Side-chain swaps in a minibinder against a phasin domain-containing protein

The target was a phasin domain-containing protein from unclassified Deltaproteobacteria.

Target sequence: MYNNEMTKKMIKAHKASFENGFNAVVMLQEHTVKAVDNVMKQLPWIPAESRSIINDWHGIYKKYTGDFKEAASENYSRLEKMLTSGIDVLKATKQ

Starting binder: SPEKEKRKIAVLIAAAALLPTALKLLDRLEKSGDDGDDTIKLKENVRNFIVGIKLTVYFEEND

The two are predicted to dock like this:
Amino acid sequence: MYNNEMTKKMIKAHKASFENGFNAVVMLQEHTVKAVDNVMKQLPWIPAESRSIINDWHGIYKKYTGDFKEAASENYSRLEKMLTSGIDVLKATKQ
Amino acid sequence: SPEKEKRKIAVLIAAAALLPTALKLLDRLEKSGDDGDDTIKLKENVRNFIVGIKLTVYFEEND
């Protein structure tokens, strides 16, 4: 059987690392969108519709990735429960 | 149930949006040659994020 305190610490550490990685990826995407928008502002032949499309896409991206982050948080809670109840869930996560 | 299928599809769409960017970021970090502490930690965080994506997809597929 796994030590419950060690198991909780391991899951918390991985969740924290996941969240930091998520933030890095999302921040990279946000920086990219802002850089593209800034370049497009300086090129007057580019239609306003093109910038609107990018902004709409970015809104959809933020919603779906935000919902994903919430789903992942729920799954870390499930993982904690499964491991602290003695279930060997690590065999189910193939890496 | 229809709600479970909708959630499963949404998770797969989000994973498809996130995984390529995470893999590209990891590839660029590995090619940078930067061995600074911040870069090492960022690589680890991105690797664990990729693992977390796979884990989340697994739970939704087997739920």

All structures and effects on binding were computed, not measured.

Variant 1. Glu60Ile replaced a glutamate on binder helix 2 that grazed target Asn75 and Arg78. With this swap, affinity was predicted to increase, and the variant became the template, the base for further swaps. Ile60 found no lasting partner, but binder Val11 gained target Asp67 and Ala71, while binder Asp63 lost its salt bridge to target Arg78. The benefit may have been indirect.

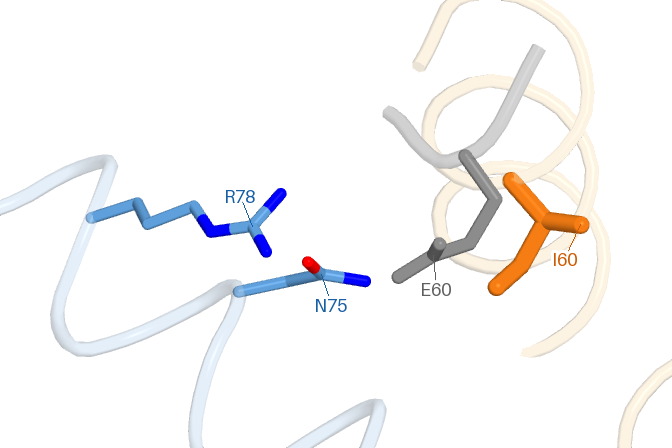
Glu60Ile near target Asn75 and Arg78, with the old side chain gray, the new one orange and target residues blue. Each close-up shows one of several predicted models, with close polar atoms joined by dashes; some don't hold up in repeat predictions, and the text doesn't count them.

Variant 2. Phe59Met removed a helix 2 ring that rested against target Asn75. As modeled, it appeared to impair binding severely, and the template stayed. Met59 still met Asn75, so the contacts did not explain the loss.

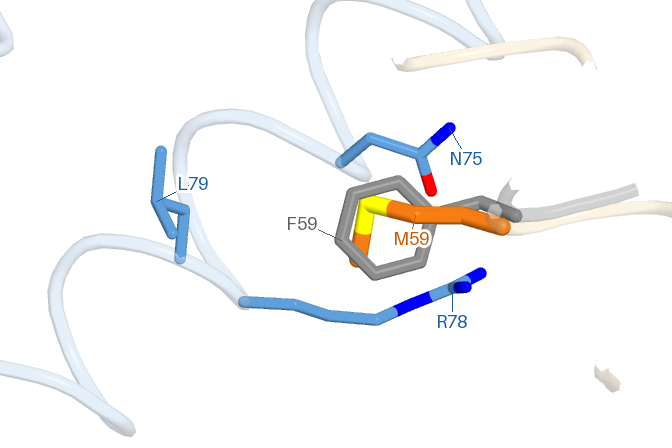
Phe59Met with target Asn75, Arg78 and Leu79.

Variant 3. Leu42Arg put a charge on helix 2 where leucine had just reached target Ala24. On a quick computational pass it seemed binding-neutral, and it was not kept. Arg42 made no stable contact, suggesting a peripheral position.

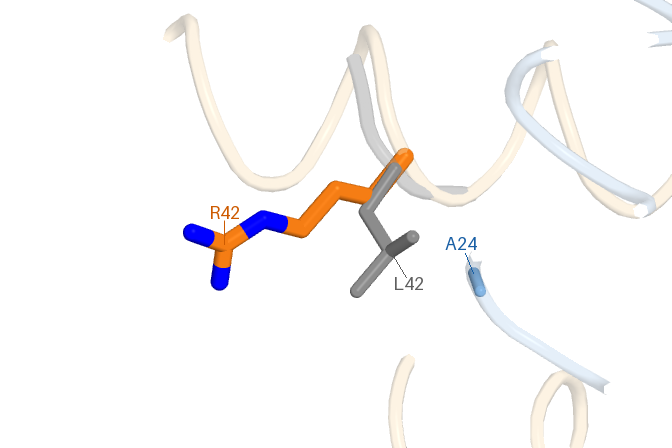
Leu42Arg with target Ala24.

Variant 4. Thr56Asn changed a helix 2 threonine lying against target Phe68. As for binding, the prediction was tighter, and this became the template. Asn56 kept Phe68, added target Ala72 and hydrogen-bonded to target Asn75 and Tyr76. Its amide probably reached polar partners that the shorter threonine could not hold steadily.

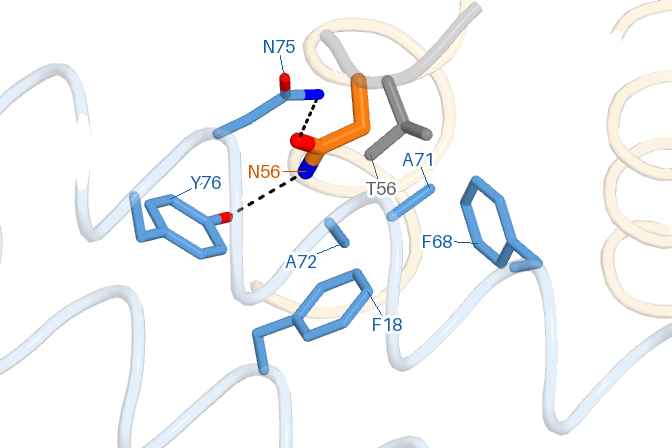
Thr56Asn with target Phe68, Ala72, Asn75 and Tyr76.

Variant 5. Ala15His+Ala22Pro altered helix 1, where Ala15 sat against target Phe68 and Ala22 skimmed target Val25. The variant looked like a far worse binder in the model and was dropped. It could not be placed reliably on the target. Histidine may have crowded Phe68, or proline may have disrupted the helix; the effects were not separable.

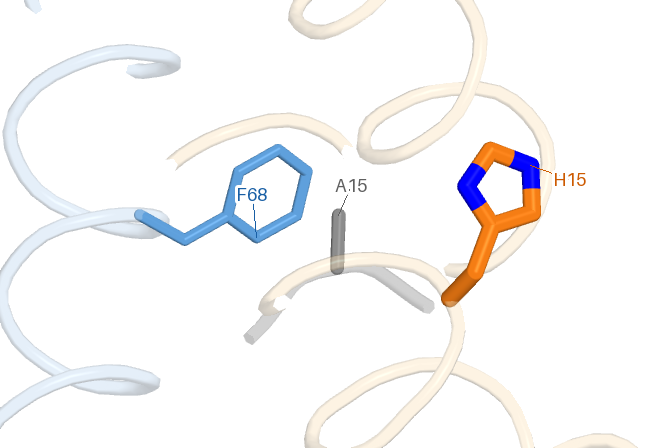
Ala15His near target Phe68, with the variant laid onto the template's pose.

Variant 6. Ala15Val+Val51Tyr enlarged residues touching target Phe68 from helix 1 and target His14 from helix 2, respectively. With both in place, affinity was expected to decrease, so the template stood. Neither new side chain held a contact, and binder Ala10 and Ala14 lost target Tyr64. Added bulk at either site might have shifted the binder.

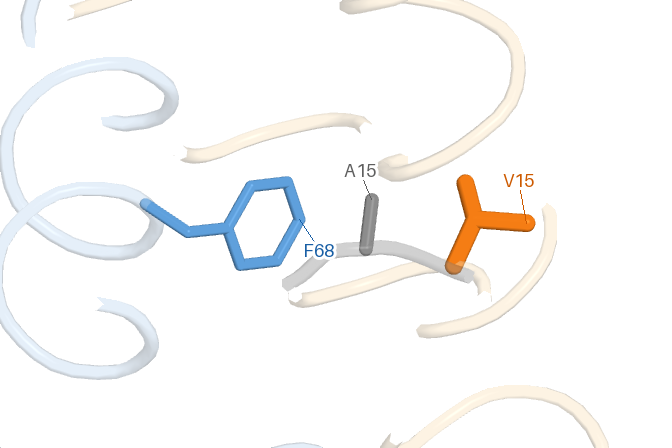
Ala15Val with target Phe68.

Variant 7. Ala15Gly deleted the helix 1 methyl group that met target Phe68. The modeled swap appeared to leave binding about unchanged and was not retained. Gly15 only brushed Phe68, while binder Val57 picked up that ring. The methyl therefore seemed dispensable.

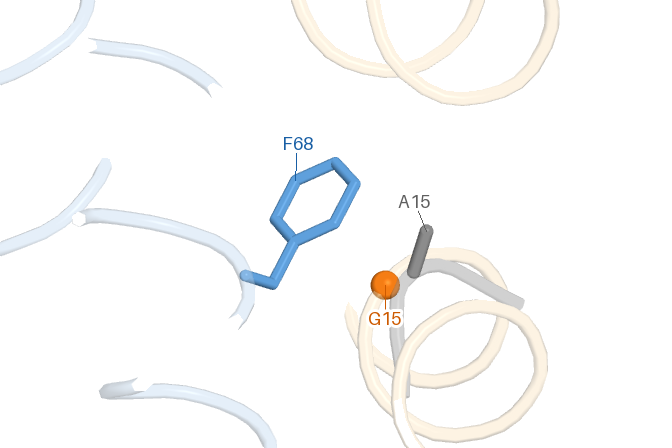
Ala15Gly with target Phe68.

Variant 8. Ala10Glu introduced an acid on helix 1 where alanine leaned on target Tyr64. At a glance, it seemed to hurt predicted binding, and it was set aside. Glu10 stayed against Tyr64 and hydrogen-bonded to it, but also approached target Asp67. Repulsion between the carboxylates probably outweighed the new bond.

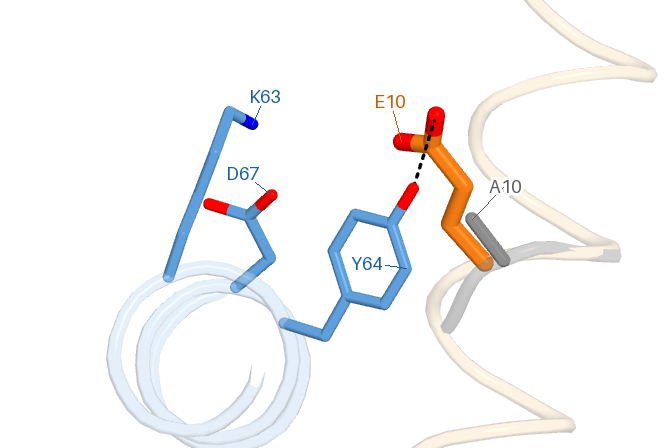
Ala10Glu with target Lys63, Tyr64 and Asp67.

Variant 9. Asn56Gln+Ile60Leu changed helix 2 residues that both touched target Phe68; Asn56 also met target Ala72 and hydrogen-bonded to target Asn75 and Tyr76. Regarding this pair, computed binding was looser, and the template remained. Gln56 preserved those contacts except the bond to Tyr76, and Leu60 came away from Phe68. Either the longer amide or the altered branching could have been responsible.

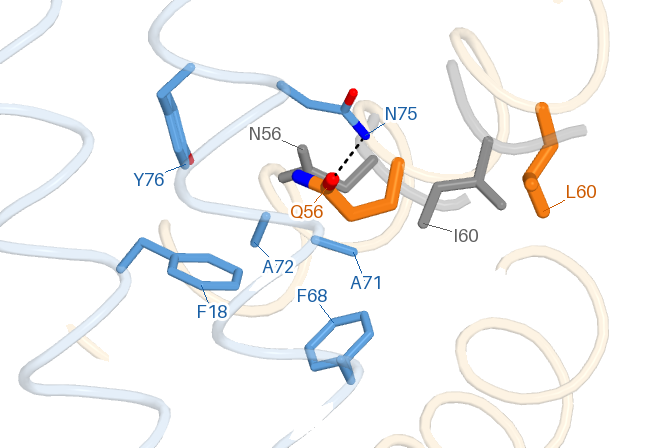
Asn56Gln+Ile60Leu with target Phe68, Ala72, Asn75 and Tyr76.

Variant 10. Leu42Gln placed a neutral amide at the helix 2 site that grazed target Ala24. In the prediction it looked neither better nor worse than the template, which was retained. Gln42 touched Ala24 just as lightly. As with arginine, the position seemed to contribute little.

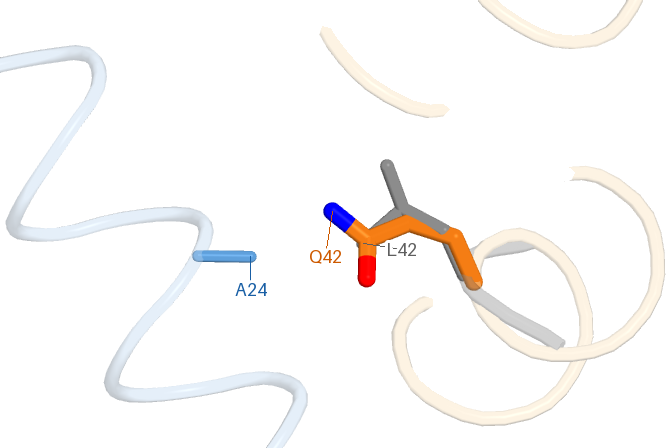
Leu42Gln with target Ala24.

Variant 11. Ile53Met+Phe59Leu exchanged hydrophobic helix 2 residues facing target Phe68 and Asn75, respectively. Given these swaps, affinity was predicted to stay put, and neither was carried forward. Each new side chain kept its partner, and binder Leu18 gained target Val25 and Tyr61. Both sites apparently accepted these nonpolar substitutes, although opposing effects could have canceled.

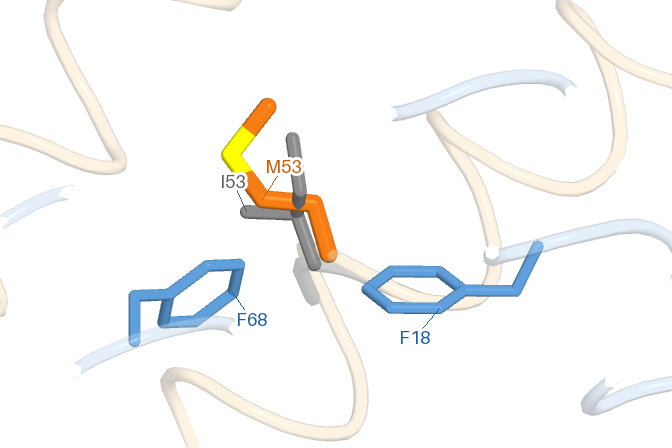
Ile53Met with target Phe18 and Phe68.

Variant 12. Glu44His+Val51Thr modified helix 2, where Glu44 skimmed target Ser17 and Val51 lay against target His14. When modeled, the pair appeared to impair binding and was discarded. His44 and Thr51 made much the same contacts as their predecessors, leaving the decline unexplained.

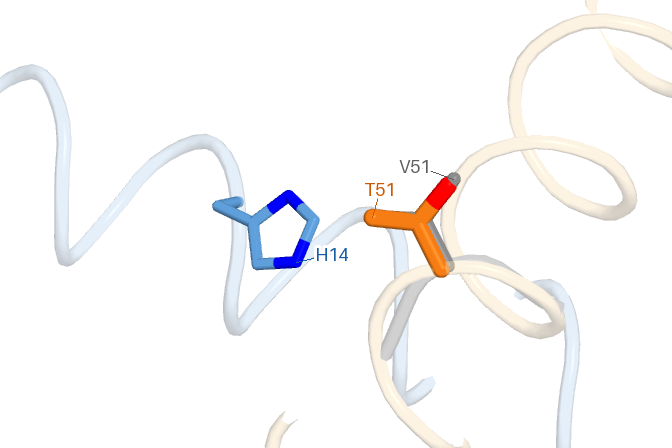
Val51Thr with target His14.

Variant 13. Phe49Asn replaced a helix 2 ring nestled among target Phe18, Gly21, Phe22 and Val25. In brief, it seemed to hurt computed binding badly, and the template held. Asn49 hydrogen-bonded to the backbone of Phe18 and still touched Gly21 and Phe22, but no longer reached Val25. A small polar group was probably a poor filler for this hydrophobic hollow.

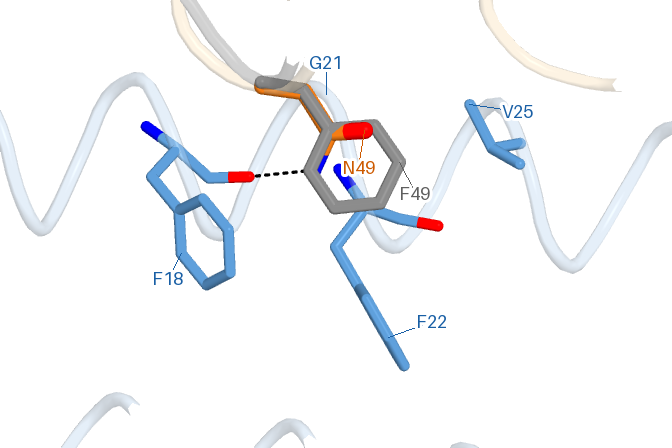
Phe49Asn with target Phe18, Gly21, Phe22 and Val25.

Variant 14. Asn45Leu removed a helix 2 amide that hydrogen-bonded to target Ser17 and rested on target Asn20. For this swap, the prediction was much looser binding, and it was rejected. No dependable bound arrangement emerged. Leucine is similar in size to asparagine but its side chain cannot hydrogen-bond, so the link to Ser17 may have helped anchor the helix.

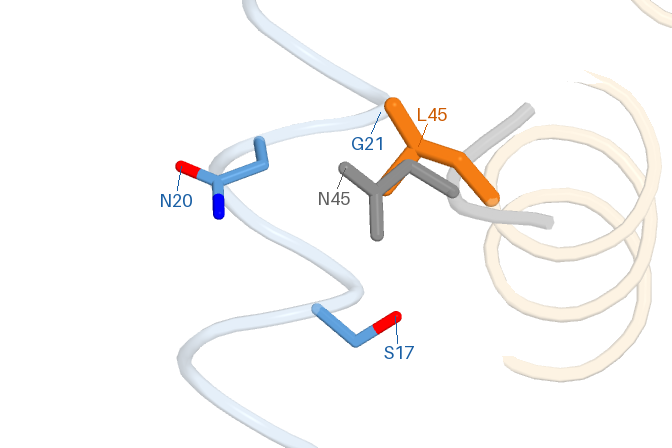
Asn45Leu with target Ser17, Asn20 and Gly21.

Variant 15. Ala15Leu lengthened the helix 1 side chain beside target Phe68. The variant looked like a far weaker binder by computation and was not adopted. Leu15 had no persistent contact, binder Ala10 and Ala14 lost target Tyr64, and binder Val11 lost target Asp67. The same losses had accompanied valine here, whereas glycine was tolerated, suggesting that bulk displaced helix 1.

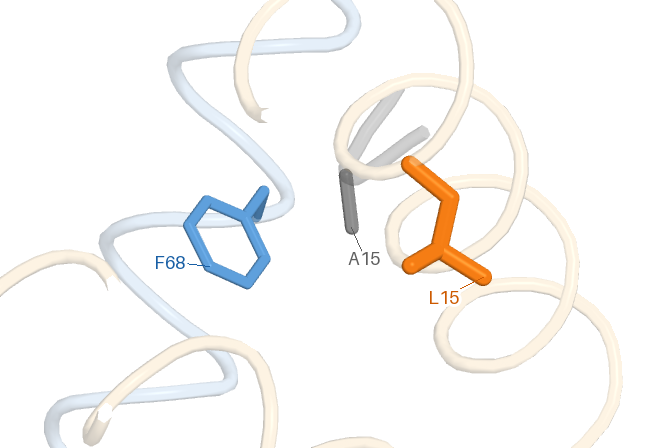
Ala15Leu with target Phe68.

Variant 16. Val11Tyr put a ring on helix 1 where valine contacted target Asp67 and Phe68. In that event, affinity was expected to fall sharply, and the template was unchanged. Tyr11 kept both partners and added target Ala71, and other helix 1 residues gained contacts too. These gains did not account for the result, though the ring may have fitted awkwardly.

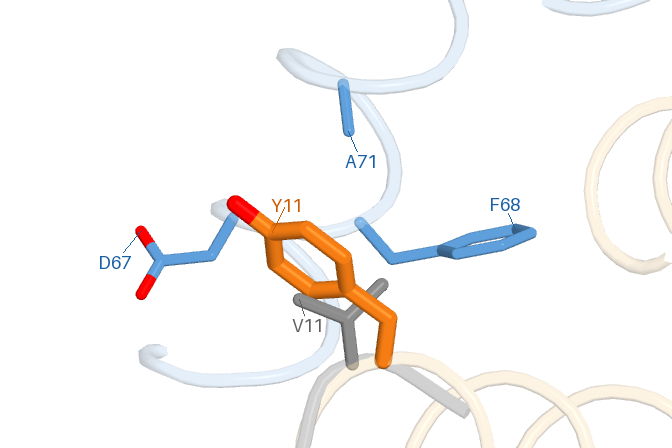
Val11Tyr with target Asp67, Phe68 and Ala71.

Variant 17. Ala17Gly+Phe59Met changed a helix 1 alanine in faint contact with target Tyr61 and the helix 2 ring against target Asn75. The modeled pair appeared to enhance binding and became the template. Met59 kept Asn75, the Gly17 backbone hydrogen-bonded to target Gln29, and binder Thr21 gained target Leu28 and its own hydrogen bond to Gln29. Losing the methyl may have let helix 1 settle closer. Phe59Met alone had fared badly, but on an earlier template, so glycine's contribution was not isolated.

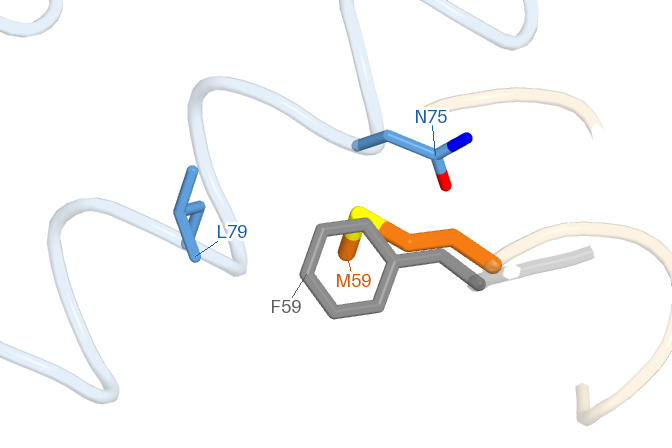
Phe59Met with target Asn75 and Leu79.

Variant 18. Phe49Trp enlarged the helix 2 ring seated among target Phe18, Gly21, Phe22 and Val25. On this binder, the swap gave far looser predicted binding and was not kept. The model found no trustworthy placement for the variant. The indole was probably too large for a hollow that asparagine had underfilled.

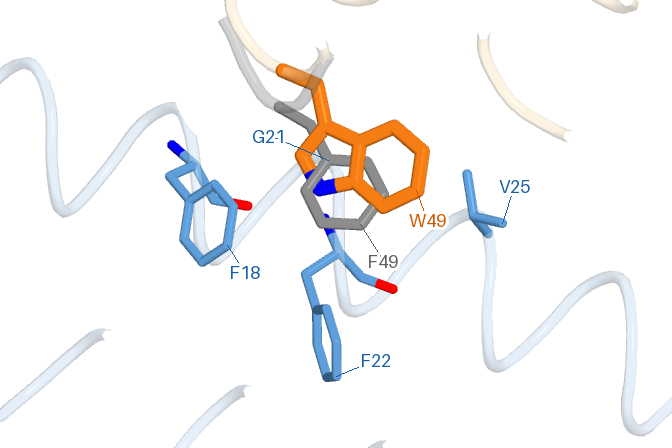
Phe49Trp with target Phe18, Gly21, Phe22 and Val25.

The best design was variant 17, which carried Ala17Gly+Thr56Asn+Phe59Met+Glu60Ile and was predicted to bind far better than the start.

Final binder: SPEKEKRKIAVLIAAAGLLPTALKLLDRLEKSGDDGDDTIKLKENVRNFIVGIKLNVYMIEND

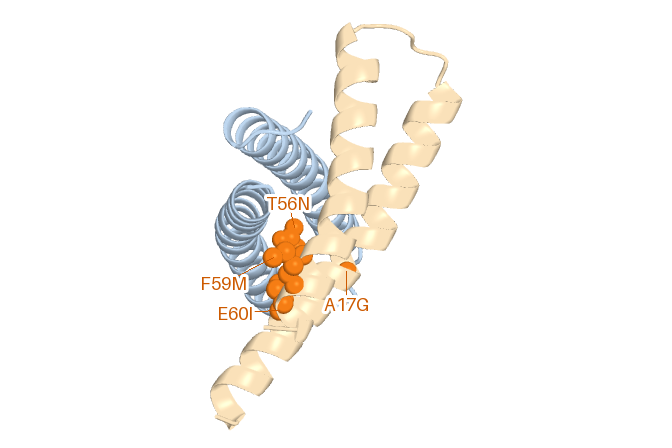
The whole final complex, with the target pale blue, the binder pale orange and side chains that differ from the start as orange spheres.

On binder helix 2, the predictions favored a closely fitted ring flanked by amides: Phe49 in the hollow formed by target Phe18, Gly21, Phe22 and Val25, Asn45 bonded to target Ser17, and Asn56 bonded to target Asn75 and Tyr76. Binder Asn48, never swapped, also bonded to Ser17. A nonpolar side chain at binder position 53 covered target Phe68, and isoleucine was preferred to glutamate at 60. Position 42 tolerated polar swaps, while results at 59 depended on the accompanying changes.

On binder helix 1, they favored compact side chains: Ala10 against target Tyr64, Val11 and either alanine or glycine at 15 beside target Phe68, and, alongside Met59, Gly17 with Thr21 bonded to target Gln29. They disfavored bulk at binder positions 11 and 15, an acid at 10 near target Asp67, loss of the amide at 45, and either a small polar residue or a larger ring at 49.